Mutations of a nanobody modelled against Ac120

The helical face of Ac120, a protein from an unclassified Alphabaculovirus, mixes exposed hydrophobic side chains with both acidic and basic ones. A binder has to cover the nonpolar patches without burying a charge that lacks a partner. All structures and outcomes described here were computed, and none has been tested experimentally.

Target sequence: MNRSVERKEAVYLAQTFEAIGYISRAIECYTMAINFSSDANHNDIEMYKQKILDLRAKKMGESKKQQRNLNSFVLIR

Starting nanobody: QVQLVESGGGLVQAGGSLRLSCAASRSDFRVLLMGWYRQAPGKQRELVADIFNYGYTDYADSVKGRFTIARDNAKNTAYLQMNSLKPEDTAVYYCNAVVRRGGIQLLWGQGTQVTVSS

Modelled complex:
């Protein structure tokens, strides 16, 4: 089933969370984008999978360092 | 304009249960995601649980099987059921919501104290 509106929304959220450093949420949102995709979205699905792999690698390399950055987002409007 | 109203914290003995709630003060926009973070003294704030508007949920490994997040879309309210509480669950719990009103806005609650005694 093609859920194009939901897929595009999930991608927008993923990009937003990636930009502000919420790596775990960004991964969750790209996963949802895949779940809302169909066979017609094959190239997009591969891009989402690659983003997830890249984000997982980033989280692993930054986990010790990035815990403190979550506190800075309390004031985001 | 939009605020998150949190409730449900308190003091409880180890093994006990608490239920947190978090409600958006208005309903004129779309709530895409609600969840909880927690922060113990001297520790970093960590993600506890998320629930997305399409029913997807995720949990920190430390709470899987003990905590359950649920959502009442009619009330724009999320609930965190916390069972089998341990002293290490002691923290301030902050509700976080991601809303769409034109653009994306991140909203934080004021925080609610959960204290689990032995």
């Amino acid at each position: 089933m093609n859920r194009s509106v939901e897929r595009k929304e999930a991608v927008y959220l993923a990009q937003t969370f990636e930009a502000i450093g919420y790596i775990s949420r960004a991964i969750e949102c790209y996963t949802m984008a895949i779940n809302f995709s169909s066979d017609a979205n094959h190239n997009d699905i591969e891009m989402y999978k690659q983003k997830i792999l890249d984000l997982r690698a980033k989280k692993m390399g930054e986990s010790k360092k990035q815990q403190r950055n979550l506190n800075s987002f309390v004031l985001i409007r | 304009q939009v605020q998150l109203v949190e409730s449900g914290g308190g003091l409880v003995q180890a093994g006990g249960s608490l239920r947190l709630s978090c409600a958006a003060s208005r309903s004129d926009f779309r709530v895409l995601l609600m969840g909880w973070y927690r922060q113990a003294p001297g520790k970093q704030r960590e993600l506890v649980a998320d629930i997305f508007n399409y029913g997807y949920t995720d949990y920190a490994d430390s709470v899987k099987g003990r905590f359950t997040i649920a959502r009442d879309n009619a009330k724009n309210t999320a609930y965190l059921q916390m069972n089998s509480l341990k002293p290490e669950d002691t923290a301030v719990y902050y509700c976080n919501a991601v809303v769409r009103r034109g653009g994306i806005q991140l909203l934080w609650g004021q925080g609610t104290q959960v204290t689990v005694s032995s």

Residues were numbered sequentially along each chain, without an antibody numbering scheme. Each design was compared with the parent, the best design up to that point. Mutations were always in the binder, whose binding loops are CDR1, CDR2 and CDR3.

Design 1 changed Tyr54 to Ser in CDR2, and Val98 to Ala and Leu106 to Asn in CDR3. Tyr54 had rested against target Glu6, Met32 and Phe36, while the other two only grazed the target. The design underperformed in silico. It gave no reliable pose, possibly because the mutations removed too much nonpolar surface together.

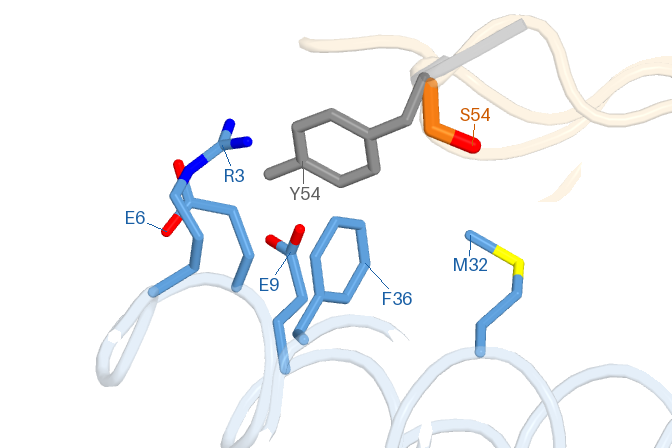
Tyr54 to Ser on the parent's pose near target Glu6, Met32 and Phe36, with the old side chain gray, the new one orange and target residues blue. In every panel, a dashed line is a polar contact in that particular model; a bond that most other predictions lack is treated as absent in the text.

Design 2 changed Asp50 to Tyr in CDR2. The aspartate had formed a salt bridge with target Arg25, but also lay near the like-charged target Glu28. This mutation underperformed the parent. No dependable pose emerged, suggesting that this parent could not compensate for the lost salt bridge.

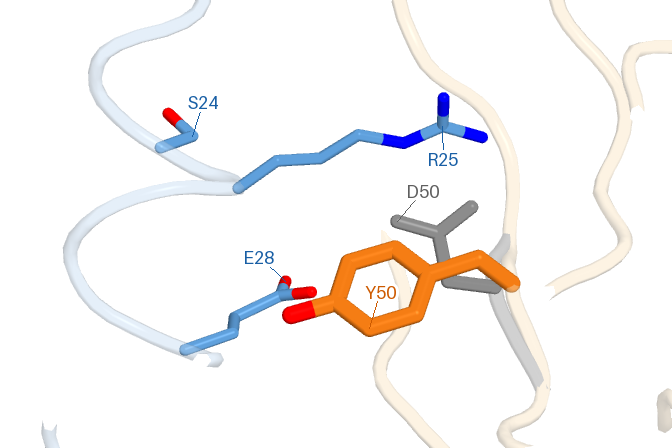
Asp50 to Tyr on the parent's pose, near target Arg25 and Glu28.

Design 3 combined Leu32 to Tyr and Gly35 to Arg in CDR1 with Asp58 to Glu in CDR2. The old residues had, respectively, contacted target Leu13, skimmed Arg25 and adjoined Glu28. In silico, the combination underperformed. Its placement was uncertain; added bulk or an arginine facing target Arg25 could have been responsible.

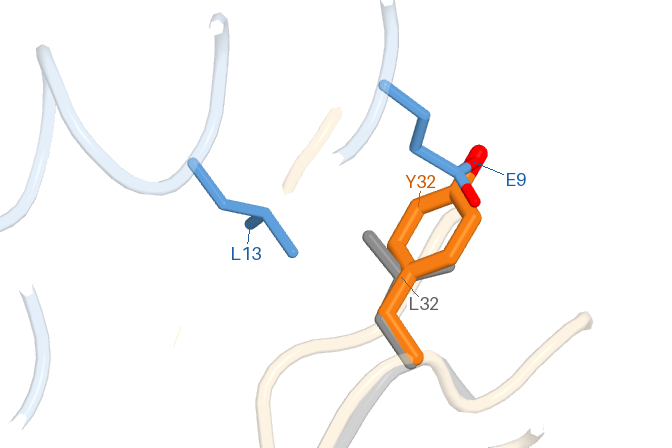
Leu32 to Tyr on the parent's pose, near target Glu9 and Leu13.

Design 4 tested Val98 to Ala alone. The valine had lightly touched target Leu13, Phe17 and Arg25. The design outperformed the parent and replaced it. Alanine still brushed Leu13 and Phe17, and these slight contacts did not explain the gain.

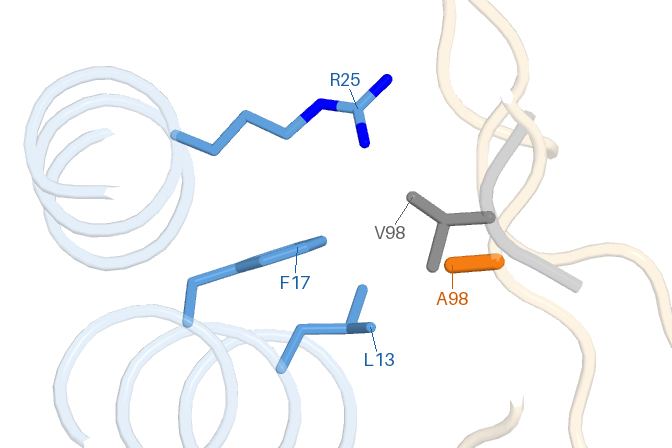
Val98 to Ala, with target Leu13, Phe17 and Arg25.

Design 5 changed Phe52 to Tyr, Asn53 to Ser and Tyr54 to Thr in CDR2. Phe52 had lain against target Leu13, Cys29 and Met32, and Asn53 had grazed Glu9. Tyr54 had contacted target Glu6 and Phe36 and hydrogen-bonded to Glu9. Together the mutations outperformed the parent and were kept. Tyr52 met target Glu28, Cys29 and Met32, Ser53 stayed near Glu9, and Thr54 retained Phe36. Binder Tyr56 gained a hydrogen bond to target Asn35. The loop may have fitted better, although no single mutation could be credited.

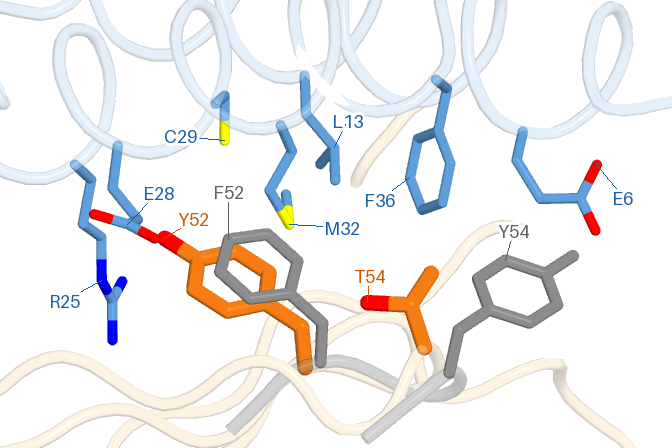
Phe52 to Tyr and Tyr54 to Thr, with target Glu28, Cys29, Met32 and Phe36.

Design 6 changed Asp58, which sat against target Glu28, to Lys. It outperformed in silico and became the parent. Lysine kept that contact without forming a salt bridge, and binder Tyr52 gained a hydrogen bond to Glu28, while binder Tyr56 lost target Asn35. Relief of repulsion was the likely benefit, even though binder Asp50 now approached Glu28.

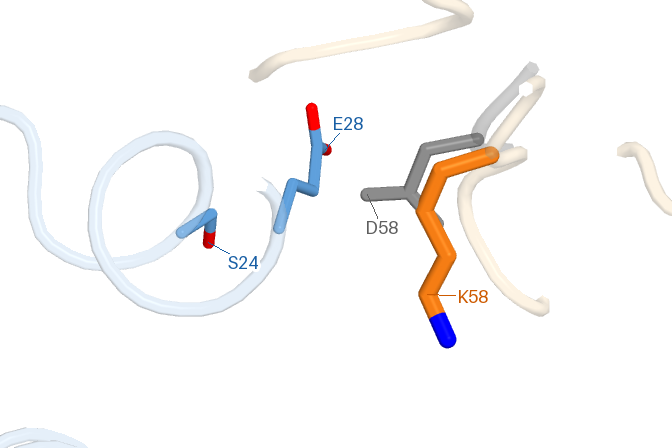
Asp58 to Lys, with target Ser24 and Glu28.

Design 7 paired Asp50 to Tyr with Leu106 to Glu. Asp50 had lain between target Arg25, its salt-bridge partner, and Glu28; Leu106 had contacted target Phe17, Ile20 and Tyr22. The pair outperformed the parent and was carried forward. The pose shifted, with Tyr50 hydrogen-bonding to target Glu28 and Glu106 forming a salt bridge with Arg77 in the target's C-terminal tail. Binder Leu47 reached target Ile76, and binder Tyr52 gained Phe17 and a hydrogen bond to Arg25. Given design 2, the value of Tyr50 apparently depended on the surrounding mutations.

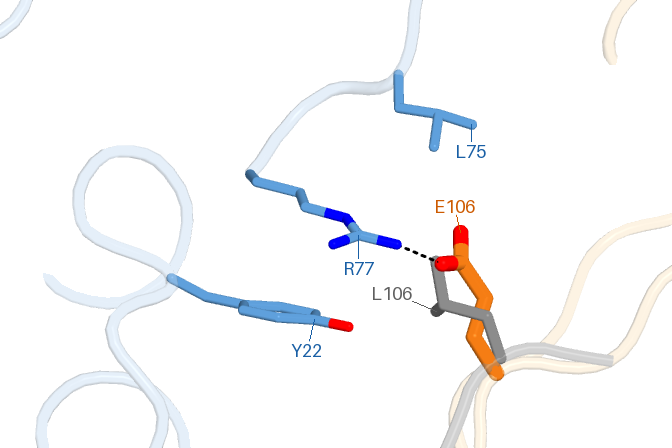
Leu106 to Glu, with the old binder laid onto the new pose, near target Tyr22, Leu75 and Arg77.

Design 8 changed Gly103, a CDR3 residue without persistent target contact, to Glu. Performance was about level, and the parent was retained. The glutamate found no partner either, which probably explained its small effect.

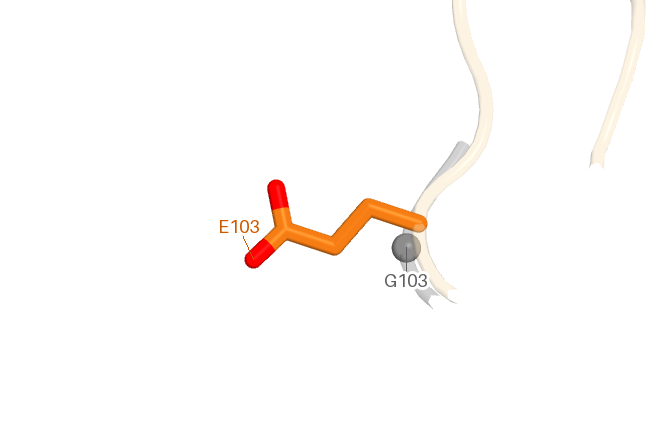
Gly103 to Glu, with no target residue close enough to draw.

Design 9 changed Tyr50 to Ala, Thr54 to Ile and, in CDR3, Ile104 to Phe. Tyr50 had hydrogen-bonded to target Glu28, Thr54 had contacted Glu9, Ala10, Met32 and Phe36, and Ile104 had covered Thr16 and Ile20. The design underperformed by a wide margin. Ala50 lost steady contact, Ile54 traded target Phe36 for Leu13, and Phe104 traded Thr16 for Tyr22. Binder Tyr52 also lost its bond to target Arg25. The depleted polar network was a plausible cause, but the mutations were not separated.

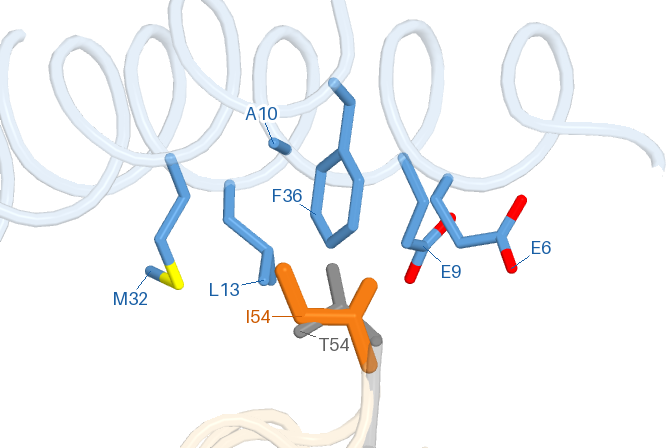
Thr54 to Ile, with target Glu9, Ala10, Leu13, Met32 and Phe36.

Design 10 combined Arg30 to Lys in CDR1 with Tyr52 to Gln and Thr54 to Lys. Arg30 had formed a salt bridge with target Glu9, and Thr54 had sat between Ala10 and Phe36. Tyr52 had spanned target Leu13, Phe17, Cys29 and Met32 while hydrogen-bonding to Arg25 and Glu28. Severe underperformance followed in silico. No credible pose remained, perhaps because flexible polar chains covered this largely nonpolar patch poorly.

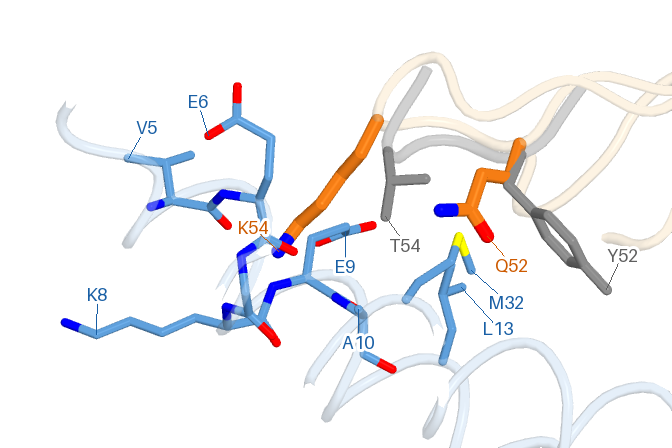
Tyr52 to Gln and Thr54 to Lys on the parent's pose, near target Glu9, Ala10, Leu13 and Met32.

Design 11 changed only Tyr52, with those same contacts, to His. It greatly underperformed the parent. The model could not place it reliably. The smaller, more polar ring probably could not both cover the hydrophobic patch and reach target Arg25 and Glu28.

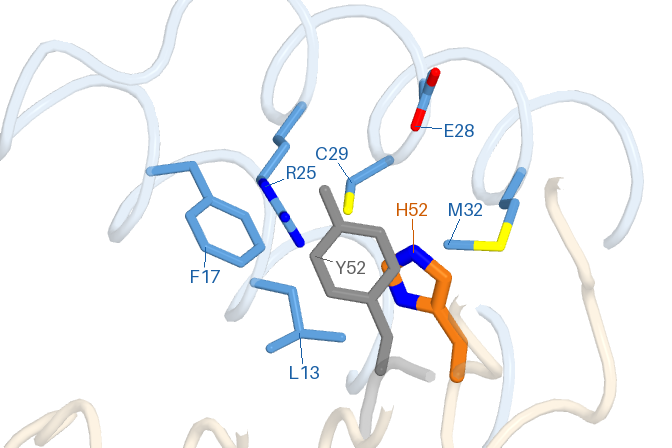
Tyr52 to His, with target Leu13, Phe17, Arg25, Glu28, Cys29 and Met32.

Design 12 changed Ala98 to Val and Arg101 to Gly in CDR3. Ala98 had touched target Phe17, whereas Arg101 had no lasting contact. This design outperformed the parent and succeeded it. Val98 kept Phe17, and Gly101 remained unengaged. Binder Leu33 regained target Phe17, binder Tyr50 met Arg25, and binder Tyr56 hydrogen-bonded to Glu28. Because alanine had been favored in design 4, the gain may have come from Gly101 or from valine suiting the shifted pose.

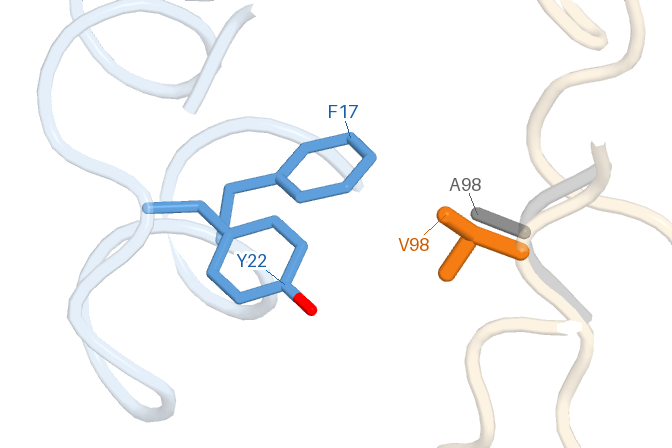
Ala98 to Val, with target Phe17 and Tyr22.

Design 13 tested Arg30 to Lys alone. The arginine had paired with target Glu9 and leaned on Tyr12. The design roughly matched the parent, which was kept. Lysine preserved the salt bridge but lost Tyr12, suggesting that this mutation was not the main liability in design 10.

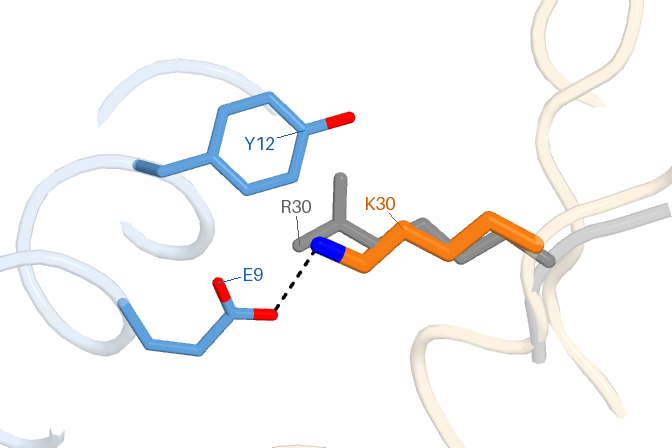
Arg30 to Lys, with target Glu9 and Tyr12.

Design 14 changed Glu106 to Gln. The glutamate had contacted and hydrogen-bonded to target Tyr22 and formed a salt bridge with Arg77. The design neither outperformed nor underperformed appreciably, so the parent stood. Glutamine only brushed target Tyr22, Leu75 and Arg77, implying that the salt bridge was dispensable.

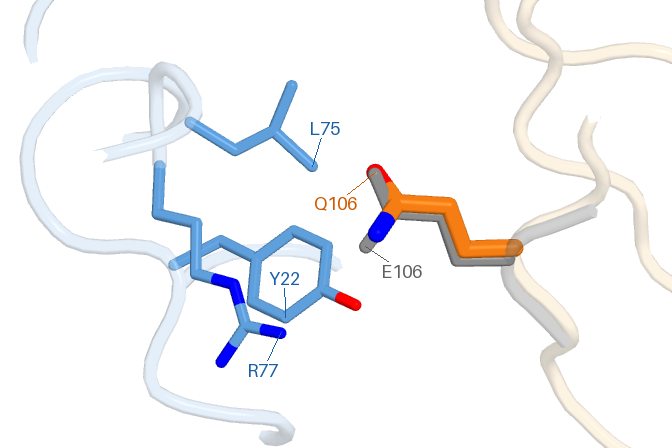
Glu106 to Gln, with target Tyr22, Leu75 and Arg77.

Design 15 changed the same Glu106, partner of target Tyr22 and Arg77, to Trp. This substitution underperformed in silico. Tryptophan made only glancing contact with target Tyr22, Leu75 and Ile76. Binder Leu33 lost target Phe17, and binder Tyr50 lost Arg25 and Ile76. Since glutamine had been tolerated, bulk was a likelier cause than lost charge.

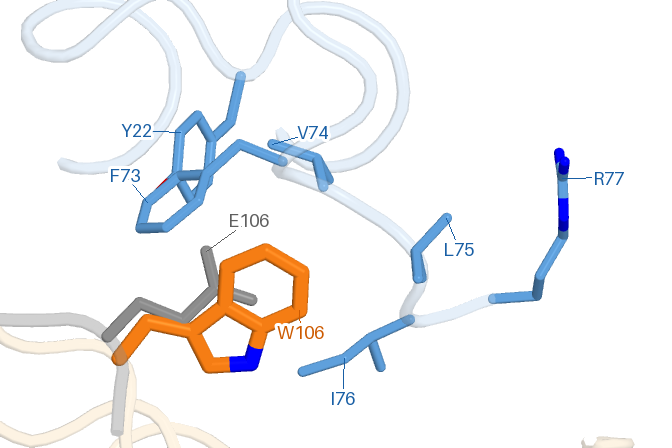
Glu106 to Trp, with target Tyr22, Leu75, Ile76 and Arg77.

Design 16 changed Leu32 to Met, Ser53 to Asn and, in CDR3, Arg100 to Trp. Leu32 had rested on target Leu13, while Ser53 and Arg100 had hydrogen-bonded to Glu9 and Tyr12, respectively. The design underperformed heavily. Without a trustworthy pose the cause was unclear, although all the mutations altered contacts with the same target helix.

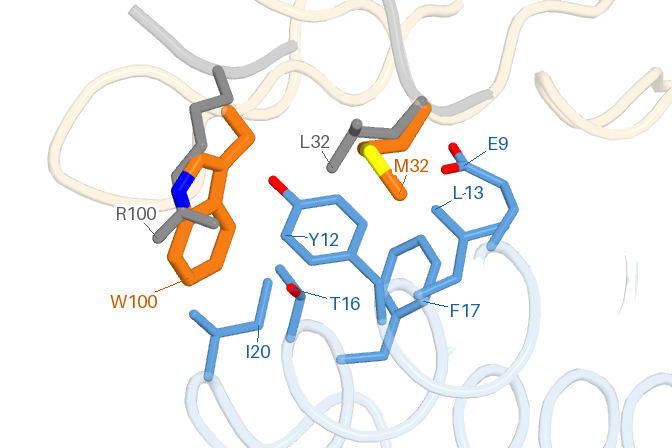
Leu32 to Met and Arg100 to Trp on the parent's pose, near target Glu9, Tyr12 and Leu13.

Design 17 paired Tyr52 to Lys with Ser53 to Arg. Tyr52 had filled the patch between target Leu13 and Met32 and bonded to Arg25 and Glu28; Ser53 had bonded to Glu9. In silico, the pair badly underperformed. No convincing complex was obtained. As with glutamine and histidine at position 52, losing the tyrosine was the likely problem, although Arg53 may have contributed.

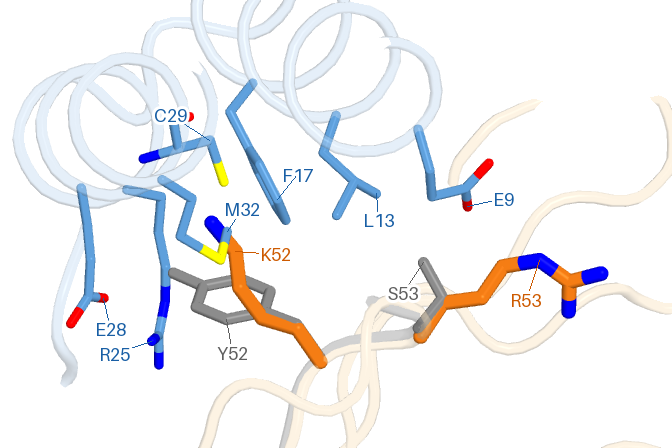
Tyr52 to Lys and Ser53 to Arg on the parent's pose, near target Glu9, Leu13, Arg25 and Glu28.

Design 18 changed Tyr56 to Ile in CDR2. The tyrosine had contacted target Met32 and hydrogen-bonded to Glu28. The result was on a par with the parent, which remained. Isoleucine kept Met32 and added target Phe36, so nonpolar contact may have offset the lost bond.

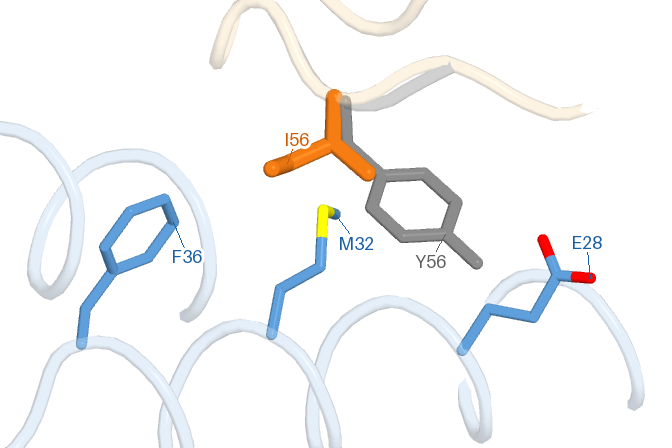
Tyr56 to Ile, with target Glu28, Met32 and Phe36.

Design 19 changed Arg30, which engaged target Glu9 and Tyr12, to Ile. Performance was essentially unchanged, and the mutation was not adopted. Isoleucine made no sustained contact, suggesting that this salt bridge contributed little.

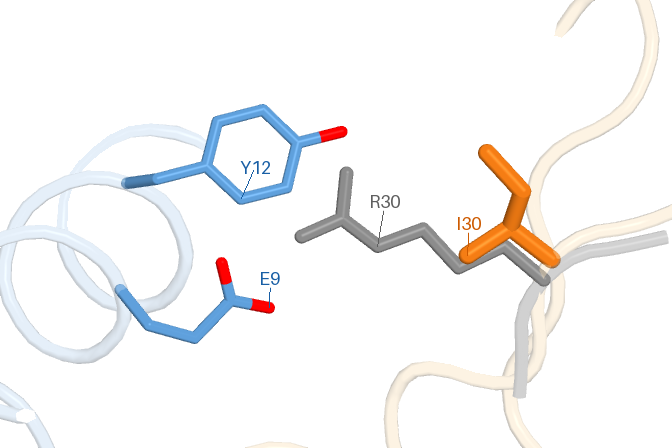
Arg30 to Ile, with target Glu9 and Tyr12.

Design 12 was the best overall, far outperforming the start in silico, and its interface was predicted with confidence. It carried Asp50 to Tyr, Phe52 to Tyr, Asn53 to Ser, Tyr54 to Thr, Asp58 to Lys, Arg101 to Gly and Leu106 to Glu.

Final sequence: QVQLVESGGGLVQAGGSLRLSCAASRSDFRVLLMGWYRQAPGKQRELVAYIYSTGYTKYADSVKGRFTIARDNAKNTAYLQMNSLKPEDTAVYYCNAVVRGGGIQELWGQGTQVTVSS

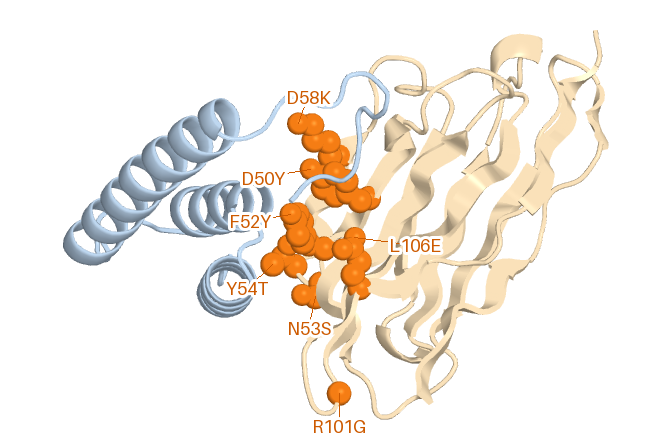
The final complex, with the target pale blue, the binder pale orange and side chains that differ from the start as orange spheres.

The predictions favored an interface centered on binder Tyr52, whose ring covered target Leu13, Phe17, Cys29 and Met32 while it hydrogen-bonded to Arg25 and Glu28. Around it, the best design placed Tyr50 against target Glu28 and small hydroxyl-bearing residues at binder positions 53 and 54, although these were never isolated in that pose. Aliphatic binder residues 32, 33, 98 and 104 covered target Leu13, Thr16, Phe17 and Ile20, and framework residues Tyr37, Gln44, Leu47 and Trp108 held the target's tail. Binder position 56 accepted tyrosine or isoleucine, position 106 accepted glutamate or glutamine, and position 30 did not need a charge. The predictions argued against replacing Tyr52 with a smaller or charged polar residue, placing an acid at position 58 beside target Glu28, or adding a bulky ring at position 106.